# Antibody Fv variants against a Corynebacterium excisionase family DNA-binding protein

Target, an excisionase family DNA-binding protein: MSKEHRRQERPQRLITQGDAADMLGVSVDTIRRRIADGSIRGFRVGRAVRVCEADAWRLARPIPVTD

Starting Fv, numbered sequentially along each chain: VH: QVQLVQSGAEVKKPGSSVKVSCKASGGTFSSYFFSWVRQAPGQGLEWMGGILRTFGATNYAQKFQGRVTITADESTSTAYMELSSLRSEDTAVYYCARRGGGEYPLLEIWGQGTMVTVSS VL: DIQMTQSPSTLSASVGDRVTITCRASRDIRQYLAWYQQKPGKAPKLLIYLADDLQSGVPSRFSGSGSGTEFTLTISSLQPDDFATYYCQQFLYAKFGTFGGGTKVEIK

A model of the two together, with the target as the first chain:
């Protein structure tokens, strides 16, 4: 699969709150607060609330510094 | 181009501490992801810890937890790593590295390394 | 904790050889693997990210593959500039930022 096709075909992935915490190096409670304030989209999957992986990566990105 | 310039080589006695600096120059300082990696003579790379500033989170490798402190000073564009209770096994080259501007926290920019020698 | 295991630890090869280096993760890291090159006395240099994406300026003889727990770095035709030590690193989990043990590629 080419790089262009892989990027275009990569699905929106839902991950556990624990996985998101591990990705960002924070507590699960921090993730819950980010779901509550809307910074990370939460989705009900069965009895659990999963989170959008893309939102986790967005929060890990640096804010551009404009000089 | 952003460049990372580290402080000079140090010789330390066992039981003391060392604080290595890493100054960013030639571009904008980004402290959102900054890692420290060491390499003992003839050995591989060893990740020590790093900063993810979005949540004020500093993460340390378990091996160094309690002995390492990683900080940054945005006003001087400088990151610091302090390692306490030094032993001879801590003799290594210490690198700072940071992410580029892309989507992922890849270590794209590296300092030149700082040799720290621990001997009596 | 995540362990990253590289093999072989040392590899002897000649200019023009095809070289393959393997990296295994103890936990599923999907595609979030990077490869670095390090020459003696120098800092590491990023070669490949997301398992198979070449960093800008990296020659096309370098390629990566794999996902999940098993990854390879391939040099299709080894050049003199490629004698170096290569490291894999996972970058999915911030708490576990771990390098592999390295693979030294030496002249035969």
């Amino acid at each position: 699969m080419s790089k262009e096709h892989r990027r275009q075909e990569r699905p929106q992935r839902l991950i556990t709150q624990g996985d998101a915490a591990d990705m960002l190096g924070v507590s699960v409670d921090t993730i819950r607060r980010r779901i509550a304030d809307g910074s990370i989209r939460g989705f009900r999957v069965g009895r659990a609330v999963r989170v959008c992986e893309a939102d986790a990566w967005r929060l890990a990105r640096p804010i551009p510094v404009t000089d | 181009q952003v460049q990372l310039v580290q402080s000079g080589a140090e010789v330390k006695k066992p039981g003391s501490s060392v604080k290595v600096s890493c100054k960013a120059s030639g571009g904008t300082f980004s402290s959102y992801f900054f890692s420290w990696v060491r390499q003992a003579p003839g050995q591989g790379l060893e990740w020590m810890g790093g900063i993810l500033r979005t949540f004020g989170a500093t993460n340390y490798a378990q091996k160094f937890q309690g002995r390492v402190t990683i900080t940054a000073d945005e006003s001087t564009s400088t990151a610091y790593m302090e390692l306490s209770s030094l032993r001879s096994e801590d003799t290594a080259v210490y690198y700072c590295a940071r992410r580029g501007g892309g989507e992922y926290p890849l270590l794209e920019i590296w300092g030149q390394g700082t040799m720290v020698t621990v001997s009596s | 904790d995540i362990q990253m295991t590289q093999s072989p630890s040392t590899l002897s090869a000649s200019v023009g050889d095809r070289v393959t280096i393997t990296c295994r993760a103890s936990r599923d890291i999907r595609q979030y693997l990077a490869w670095y090159q390090q020459k003696p006395g120098k800092a590491p240099k990023l070669l490949i990210y997301l398992a198979d994406d070449l960093q800008s300026g990296v020659p096309s003889r370098f390629s990566g593959s794999g996902s999940g727990t098993e990854f390879t770095l391939t040099i299709s035709s080894l050049q003199p500039d490629d004698f170096a030590t290569y490291y894999c690193q996972q970058f999915l989990y911030a708490k576990f930022g771990t390098f592999g043990g390295g693979t030294k590629v030496e002249i035969k």

All structures and outcomes here are computed predictions, not experimental measurements.

## Variant 1

Heavy-chain Y104V + light-chain K95F replaces a tyrosine resting against target Trp57 and a lysine grazing target Asp22 and Gly25. Predicted affinity decreases sharply from the starting design, which remains the current lead. No reliable pose emerges, but valine may be too short to cover the tryptophan.

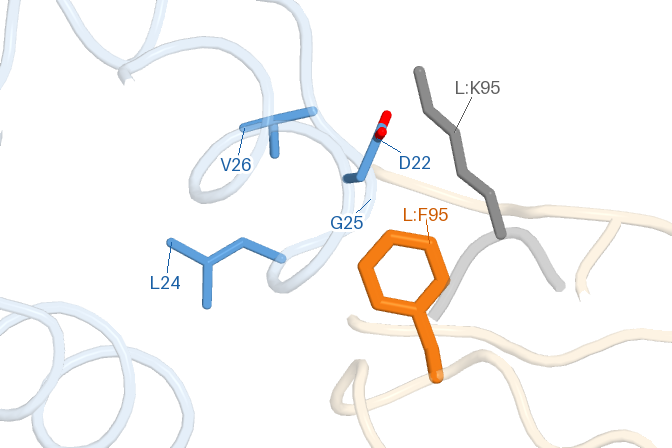
Light-chain K95F overlaid on the earlier pose near target Asp22 and Gly25, with the old side chain gray, the new one orange and target residues blue. Only one of the repeated predictions is pictured each time, with dashes for its possible hydrogen bonds; the text follows the consensus of the predictions, so the two can differ.

## Variant 2

In light-chain L50Y + Y93D, the original leucine brushes target Arg6, and the tyrosine lies against target Asp22 and Met23. The variant is predicted to bind much worse. Its placement is uncertain, though an aspartate beside target Asp22 plausibly trades packing for charge repulsion.

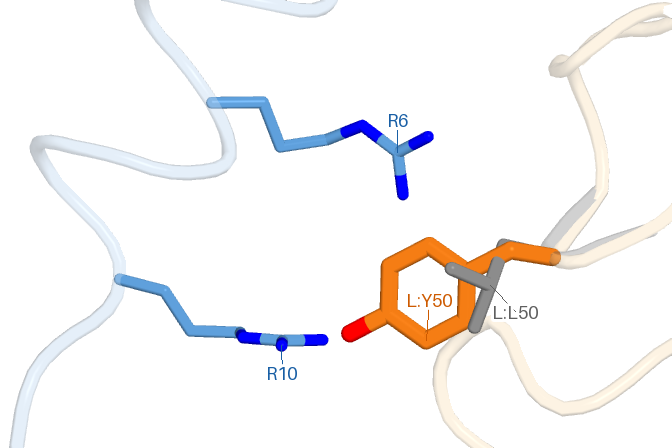
Light-chain L50Y overlaid on the earlier pose, with target Arg6 and Arg10.

## Variant 3

Heavy-chain Y104M + light-chain Y93W changes two tyrosines, the first on target Trp57 and the second on target Asp22 and Met23. A large decrease in predicted affinity follows, with no dependable structure. Both replacements are hydrophobic, so shape may matter at one or both sites.

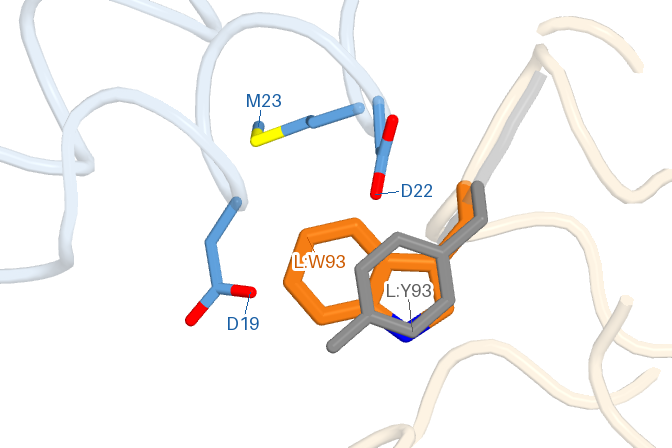
Light-chain Y93W with target Asp19, Asp22 and Met23.

## Variant 4

Heavy-chain G102Y + E103D alters two CDR-H3 residues that skim target Arg61; the glutamate also just reaches target Arg10. This pair is predicted to bind worse and cannot be placed reliably. Such light contacts explain little, although the loop may need glycine's flexibility.

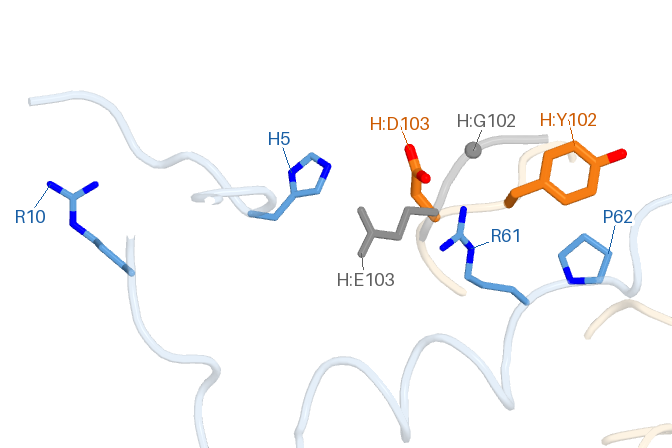
Heavy-chain G102Y + E103D with target Arg10, Arg61 and Pro62.

## Variant 5

Heavy-chain N59R + light-chain L50F enlarges an asparagine sitting against target Gly25 and a leucine at the edge of target Arg6. Predicted affinity decreases steeply. The new contacts are unresolved, but arginine may be too long to fit so near the target backbone.

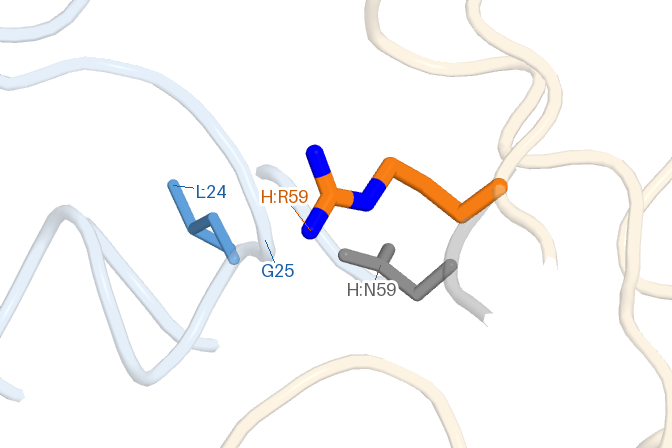
Heavy-chain N59R with target Leu24 and Gly25.

## Variant 6

Light-chain Y32W + L92I changes two residues touching target Trp57. The tyrosine also hydrogen-bonds to target Glu53, while the leucine contacts target Met23. The result is predicted to bind worse, without a trustworthy pose. Losing the hydroxyl or reshaping the surface around target Trp57 could be responsible.

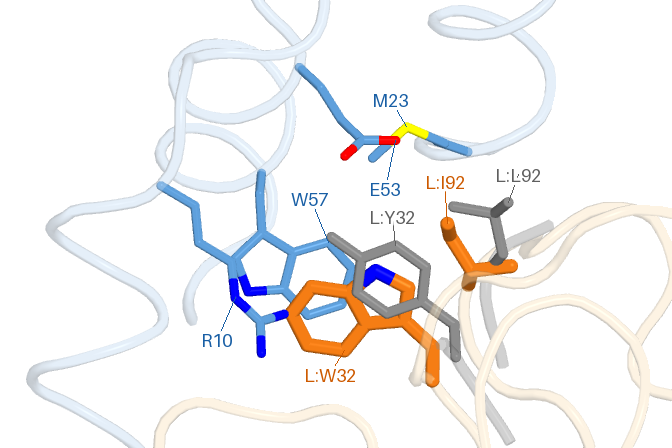
Light-chain Y32W + L92I with target Met23, Glu53 and Trp57.

## Variant 7

Heavy-chain A57S + P105N replaces an alanine in faint contact with target Gly25 and Val26, and a proline lying against target Trp57. Predicted affinity increases, and both mutations enter the current lead.

Heavy-chain Ser57 now hydrogen-bonds to the backbone of target Gly25, while heavy-chain Asn105 only grazes target Met23, Trp57 and Ala60. Glycine leaves its backbone accessible to a small hydroxyl, so the new bond is a plausible source of the gain, though neither mutation is tested alone.

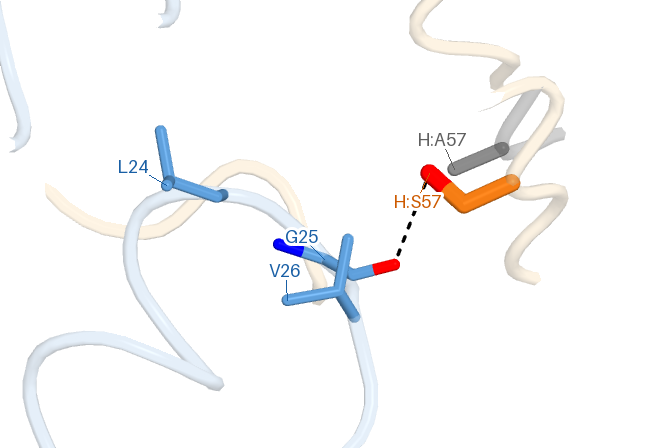
Heavy-chain A57S with target Leu24, Gly25 and Val26.

## Variant 8

Heavy-chain G101L + light-chain L33V involves two residues with no consistent target contact. Predicted affinity is essentially unchanged, so neither mutation is kept. The new leucine brushes target Pro62, and the valine still makes no lasting contact. Elsewhere, light-chain Asp52 meets target Lys3 and light-chain Asp53 forms a salt bridge with target Arg7, apparently to little net effect.

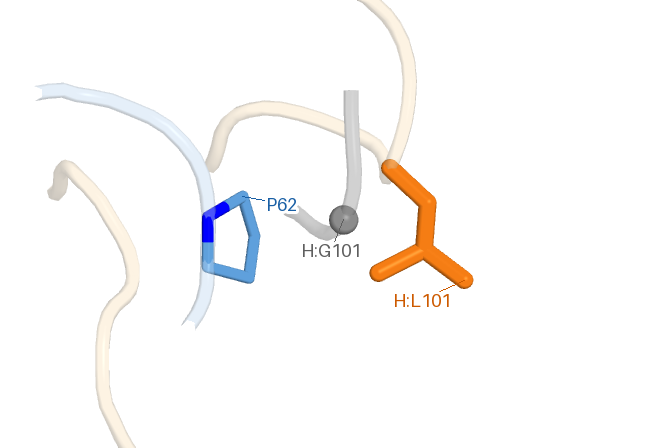
Heavy-chain G101L with target Pro62.

## Variant 9

Light-chain L92E + K95R swaps the leucine on target Met23 and Trp57, and a lysine that in the current lead holds target Asp22 through packing, a salt bridge and a backbone hydrogen bond. The variant is predicted to bind far worse, and its pose is unclear. Arginine keeps the positive charge, so I suspect the cost of burying glutamate against hydrophobic side chains.

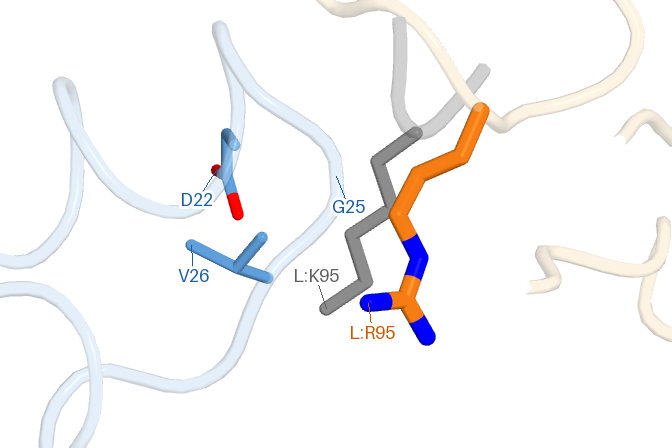
Light-chain K95R overlaid on the earlier pose, with target Asp22, Gly25 and Val26.

## Variant 10

With heavy-chain L52G + G102S, the Fv loses a leucine against target Leu24 and a glycine skimming target Pro62. Predicted affinity decreases greatly. No convincing complex is modelled; removing the leucine side chain may cost packing and loosen CDR-H2, while serine may restrict CDR-H3.

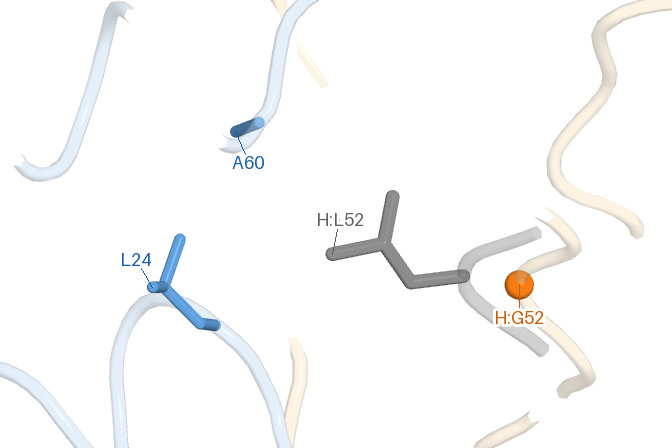
Heavy-chain L52G with target Leu24 and Ala60.

## Variant 11

Heavy-chain N59H + light-chain R30P replaces an asparagine now hydrogen-bonded to the backbone of target Gly25. The outgoing arginine forms a salt bridge with target Glu53 and lies against the like-charged target Arg13. This combination is predicted to bind much worse, with no settled pose. Proline cannot keep the salt bridge and may distort CDR-L1, and histidine may miss the backbone bond.

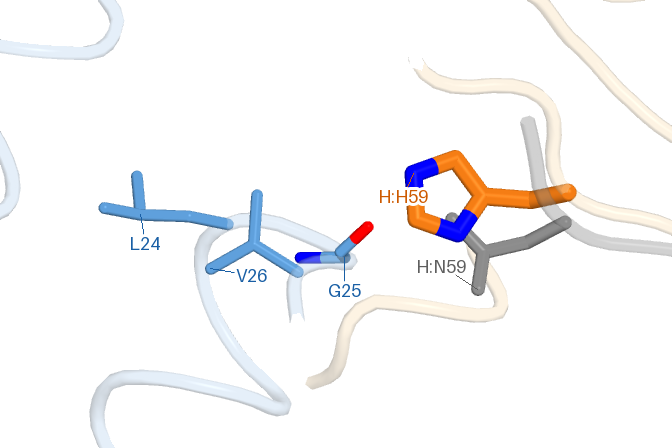
Heavy-chain N59H overlaid on the earlier pose, with target Leu24, Gly25 and Val26.

## Variant 12

Heavy-chain N59H + light-chain L92F again changes the asparagine bonded to target Gly25, this time with the leucine on target Met23 and Trp57. Predicted affinity decreases.

The pose shifts: histidine scarcely reaches target Gly25, and phenylalanine contacts target Asp19, Asp22 and Met23, leaving Trp57. Heavy-chain Ser57 loses its backbone bond, and heavy-chain Arg99 approaches the like-charged target Arg61. These costs seem to outweigh new packing by heavy-chain Thr54 on target Leu59 and heavy-chain Asn105 on target Trp57.

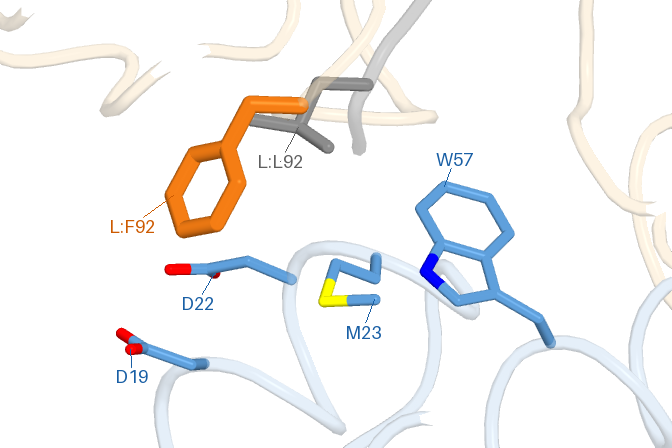
Light-chain L92F with target Asp19, Asp22, Met23 and Trp57.

## Variant 13

Heavy-chain N59L + light-chain Y93N exchanges the same asparagine at target Gly25 and the tyrosine covering target Asp22 and Met23. The Fv is predicted to bind far worse. Its contacts cannot be assigned, but leucine's side chain cannot hydrogen-bond and asparagine offers less surface than a ring, so either could hurt.

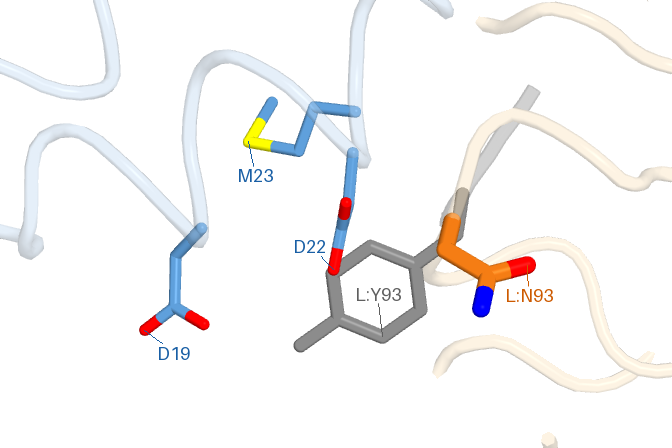
Light-chain Y93N overlaid on the earlier pose, with target Asp19, Asp22 and Met23.

## Variant 14

Heavy-chain F33R + F55L replaces two phenylalanines. The first has no steady partner on the target, whereas the second touches target Leu24, Val26, Thr30, Arg34 and Leu59. Predicted affinity increases greatly, and both mutations join the current lead.

Heavy-chain Arg33 hydrogen-bonds to the backbone of target Leu24, as heavy-chain Ser57 now does too. Heavy-chain Leu55 keeps contact with target Leu24 and Leu59, although heavy-chain Leu52 no longer packs against the former. Arginine's reach and leucine's smaller bulk may together let polar groups settle onto the target backbone, but their contributions cannot be separated.

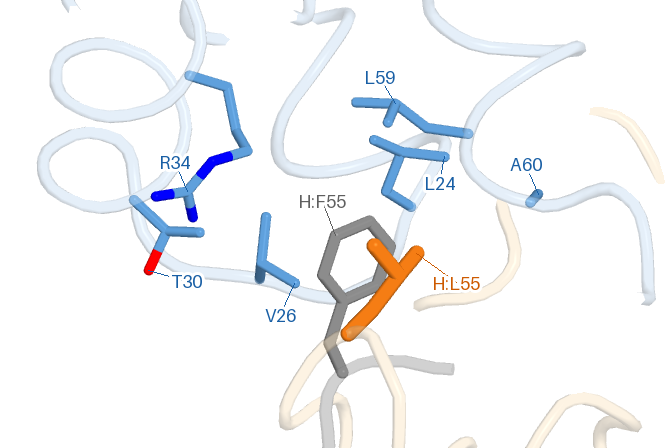
Heavy-chain F55L with target Leu24, Val26, Thr30, Arg34 and Leu59.

## Variant 15

Heavy-chain L55F + light-chain F96M reverts the leucine on target Leu24 and Leu59 and replaces a ring resting on target Asp22. Predicted affinity decreases sharply, leaving no credible pose. Earlier leads accommodate heavy-chain Phe55, so it may fit poorly alongside heavy-chain Arg33, or the light-chain ring may be important.

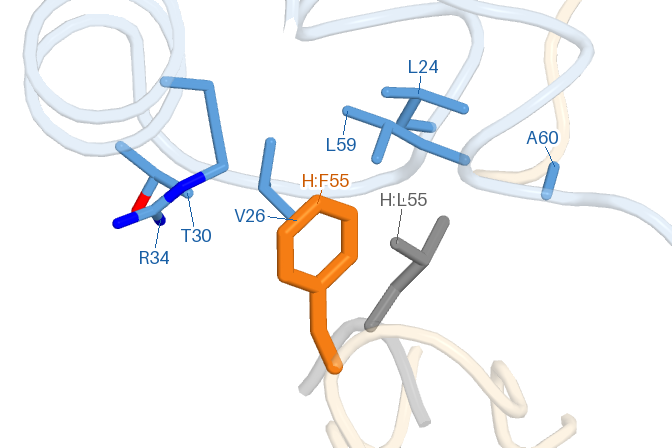
Heavy-chain L55F with target Leu24, Val26 and Leu59.

## Variant 16

In heavy-chain Y32W + R98Q, the original tyrosine sits on target Pro62 and the arginine has no regular target contact. This variant is predicted to bind much worse.

Tryptophan still meets target Pro62, and glutamine gains no partner. However, the pose moves, and heavy-chain Ser31 loses its packing on target Pro62 and Ile63 and its hydrogen bond to the Ile63 backbone. Added contacts with target Leu24 and Val26 apparently fail to compensate. The larger ring, or lost loop support from arginine, may displace CDR-H1.

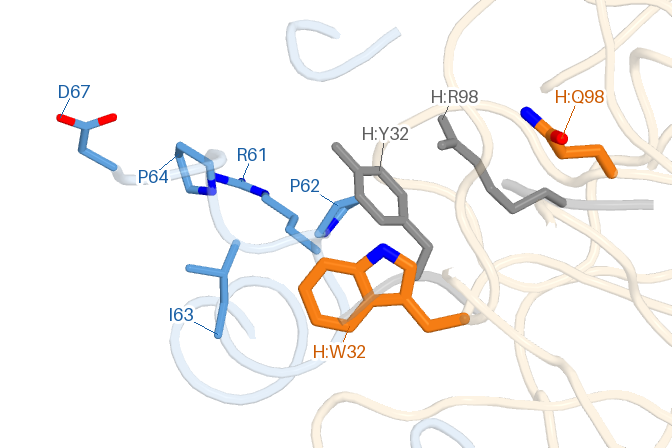
Heavy-chain Y32W + R98Q with target Arg61, Pro62 and Ile63.

## Variant 17

Heavy-chain L55E + light-chain Y32H changes the leucine on target Leu24 and Leu59 and the tyrosine on target Trp57. There is a large decrease in predicted affinity. The geometry is uncertain, but a carboxylate probably suits the two target leucines poorly, and histidine offers the tryptophan a smaller, more polar ring.

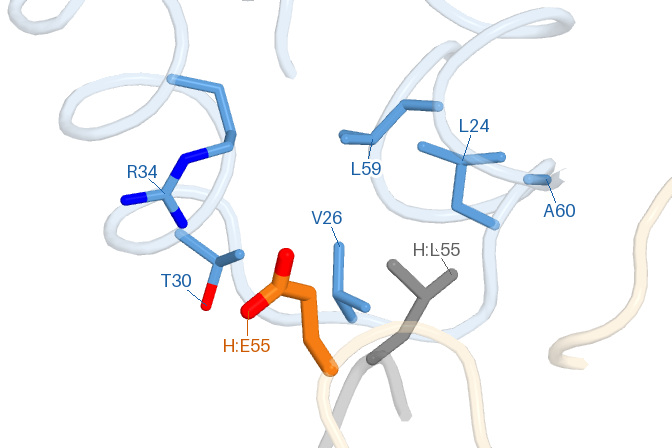
Heavy-chain L55E with target Leu24, Arg34 and Leu59.

## Variant 18

Heavy-chain R99I + light-chain Y32F replaces an arginine that hydrogen-bonds to the backbone of target Ala60 and leans on target Pro62, plus the tyrosine on target Trp57. The pair is predicted to bind far worse.

Phenylalanine retains the tryptophan contact, but isoleucine makes no stable contact. In the shifted pose, heavy-chain Ser31 releases target Pro62 and Ile63, though heavy-chain Tyr32 picks up the latter. Losing arginine seems the likelier cause, without ruling out the missing hydroxyl.

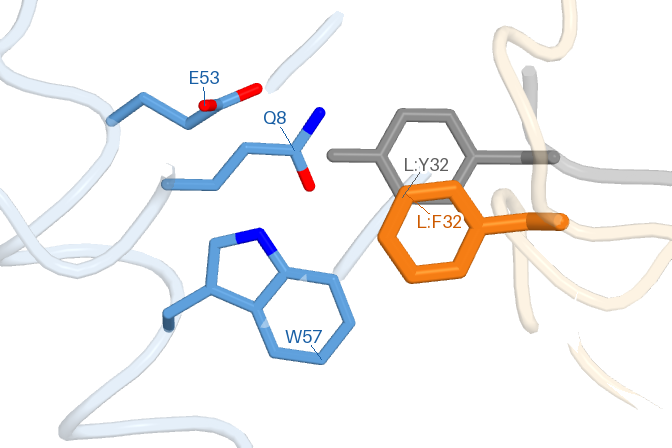
Light-chain Y32F with target Gln8, Glu53 and Trp57.

## The final design and what the target wants

Variant 14 is the best overall. It carries heavy-chain F33R + F55L + A57S + P105N and is predicted to bind far better than the start.

Final sequence: VH: QVQLVQSGAEVKKPGSSVKVSCKASGGTFSSYRFSWVRQAPGQGLEWMGGILRTLGSTNYAQKFQGRVTITADESTSTAYMELSSLRSEDTAVYYCARRGGGEYNLLEIWGQGTMVTVSS VL: DIQMTQSPSTLSASVGDRVTITCRASRDIRQYLAWYQQKPGKAPKLLIYLADDLQSGVPSRFSGSGSGTEFTLTISSLQPDDFATYYCQQFLYAKFGTFGGGTKVEIK

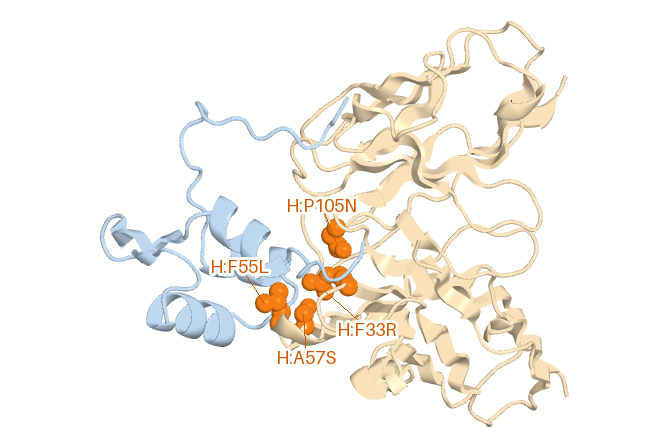
The whole final complex, with the target pale blue, the binder pale orange and side chains that differ from the start as orange spheres.

The predictions favor hydrogen bonds to exposed target backbone: heavy-chain Arg33, Ser57 and Asn59 at target Leu24 and Gly25, heavy-chain Arg99 at target Ala60, and heavy-chain Ser31 at target Ile63.

Around these, they favor leucine at heavy-chain position 55 for target Leu24 and Leu59, and at light-chain position 92 for target Met23 and Trp57. Aromatic heavy-chain Tyr104 and light-chain Tyr32 also cover that tryptophan, while light-chain Tyr93 and Phe96 rest on target Asp22. Positive light-chain Arg27, Lys95 and Arg30 complement the target's acidic Asp19, Asp22 and Glu53.

The predictions argue against acids at those packing sites, replacing heavy-chain Asn59 or Gly102, and assuming that a bigger ring helps. Since every variant pairs two mutations, each single-position preference remains an inference.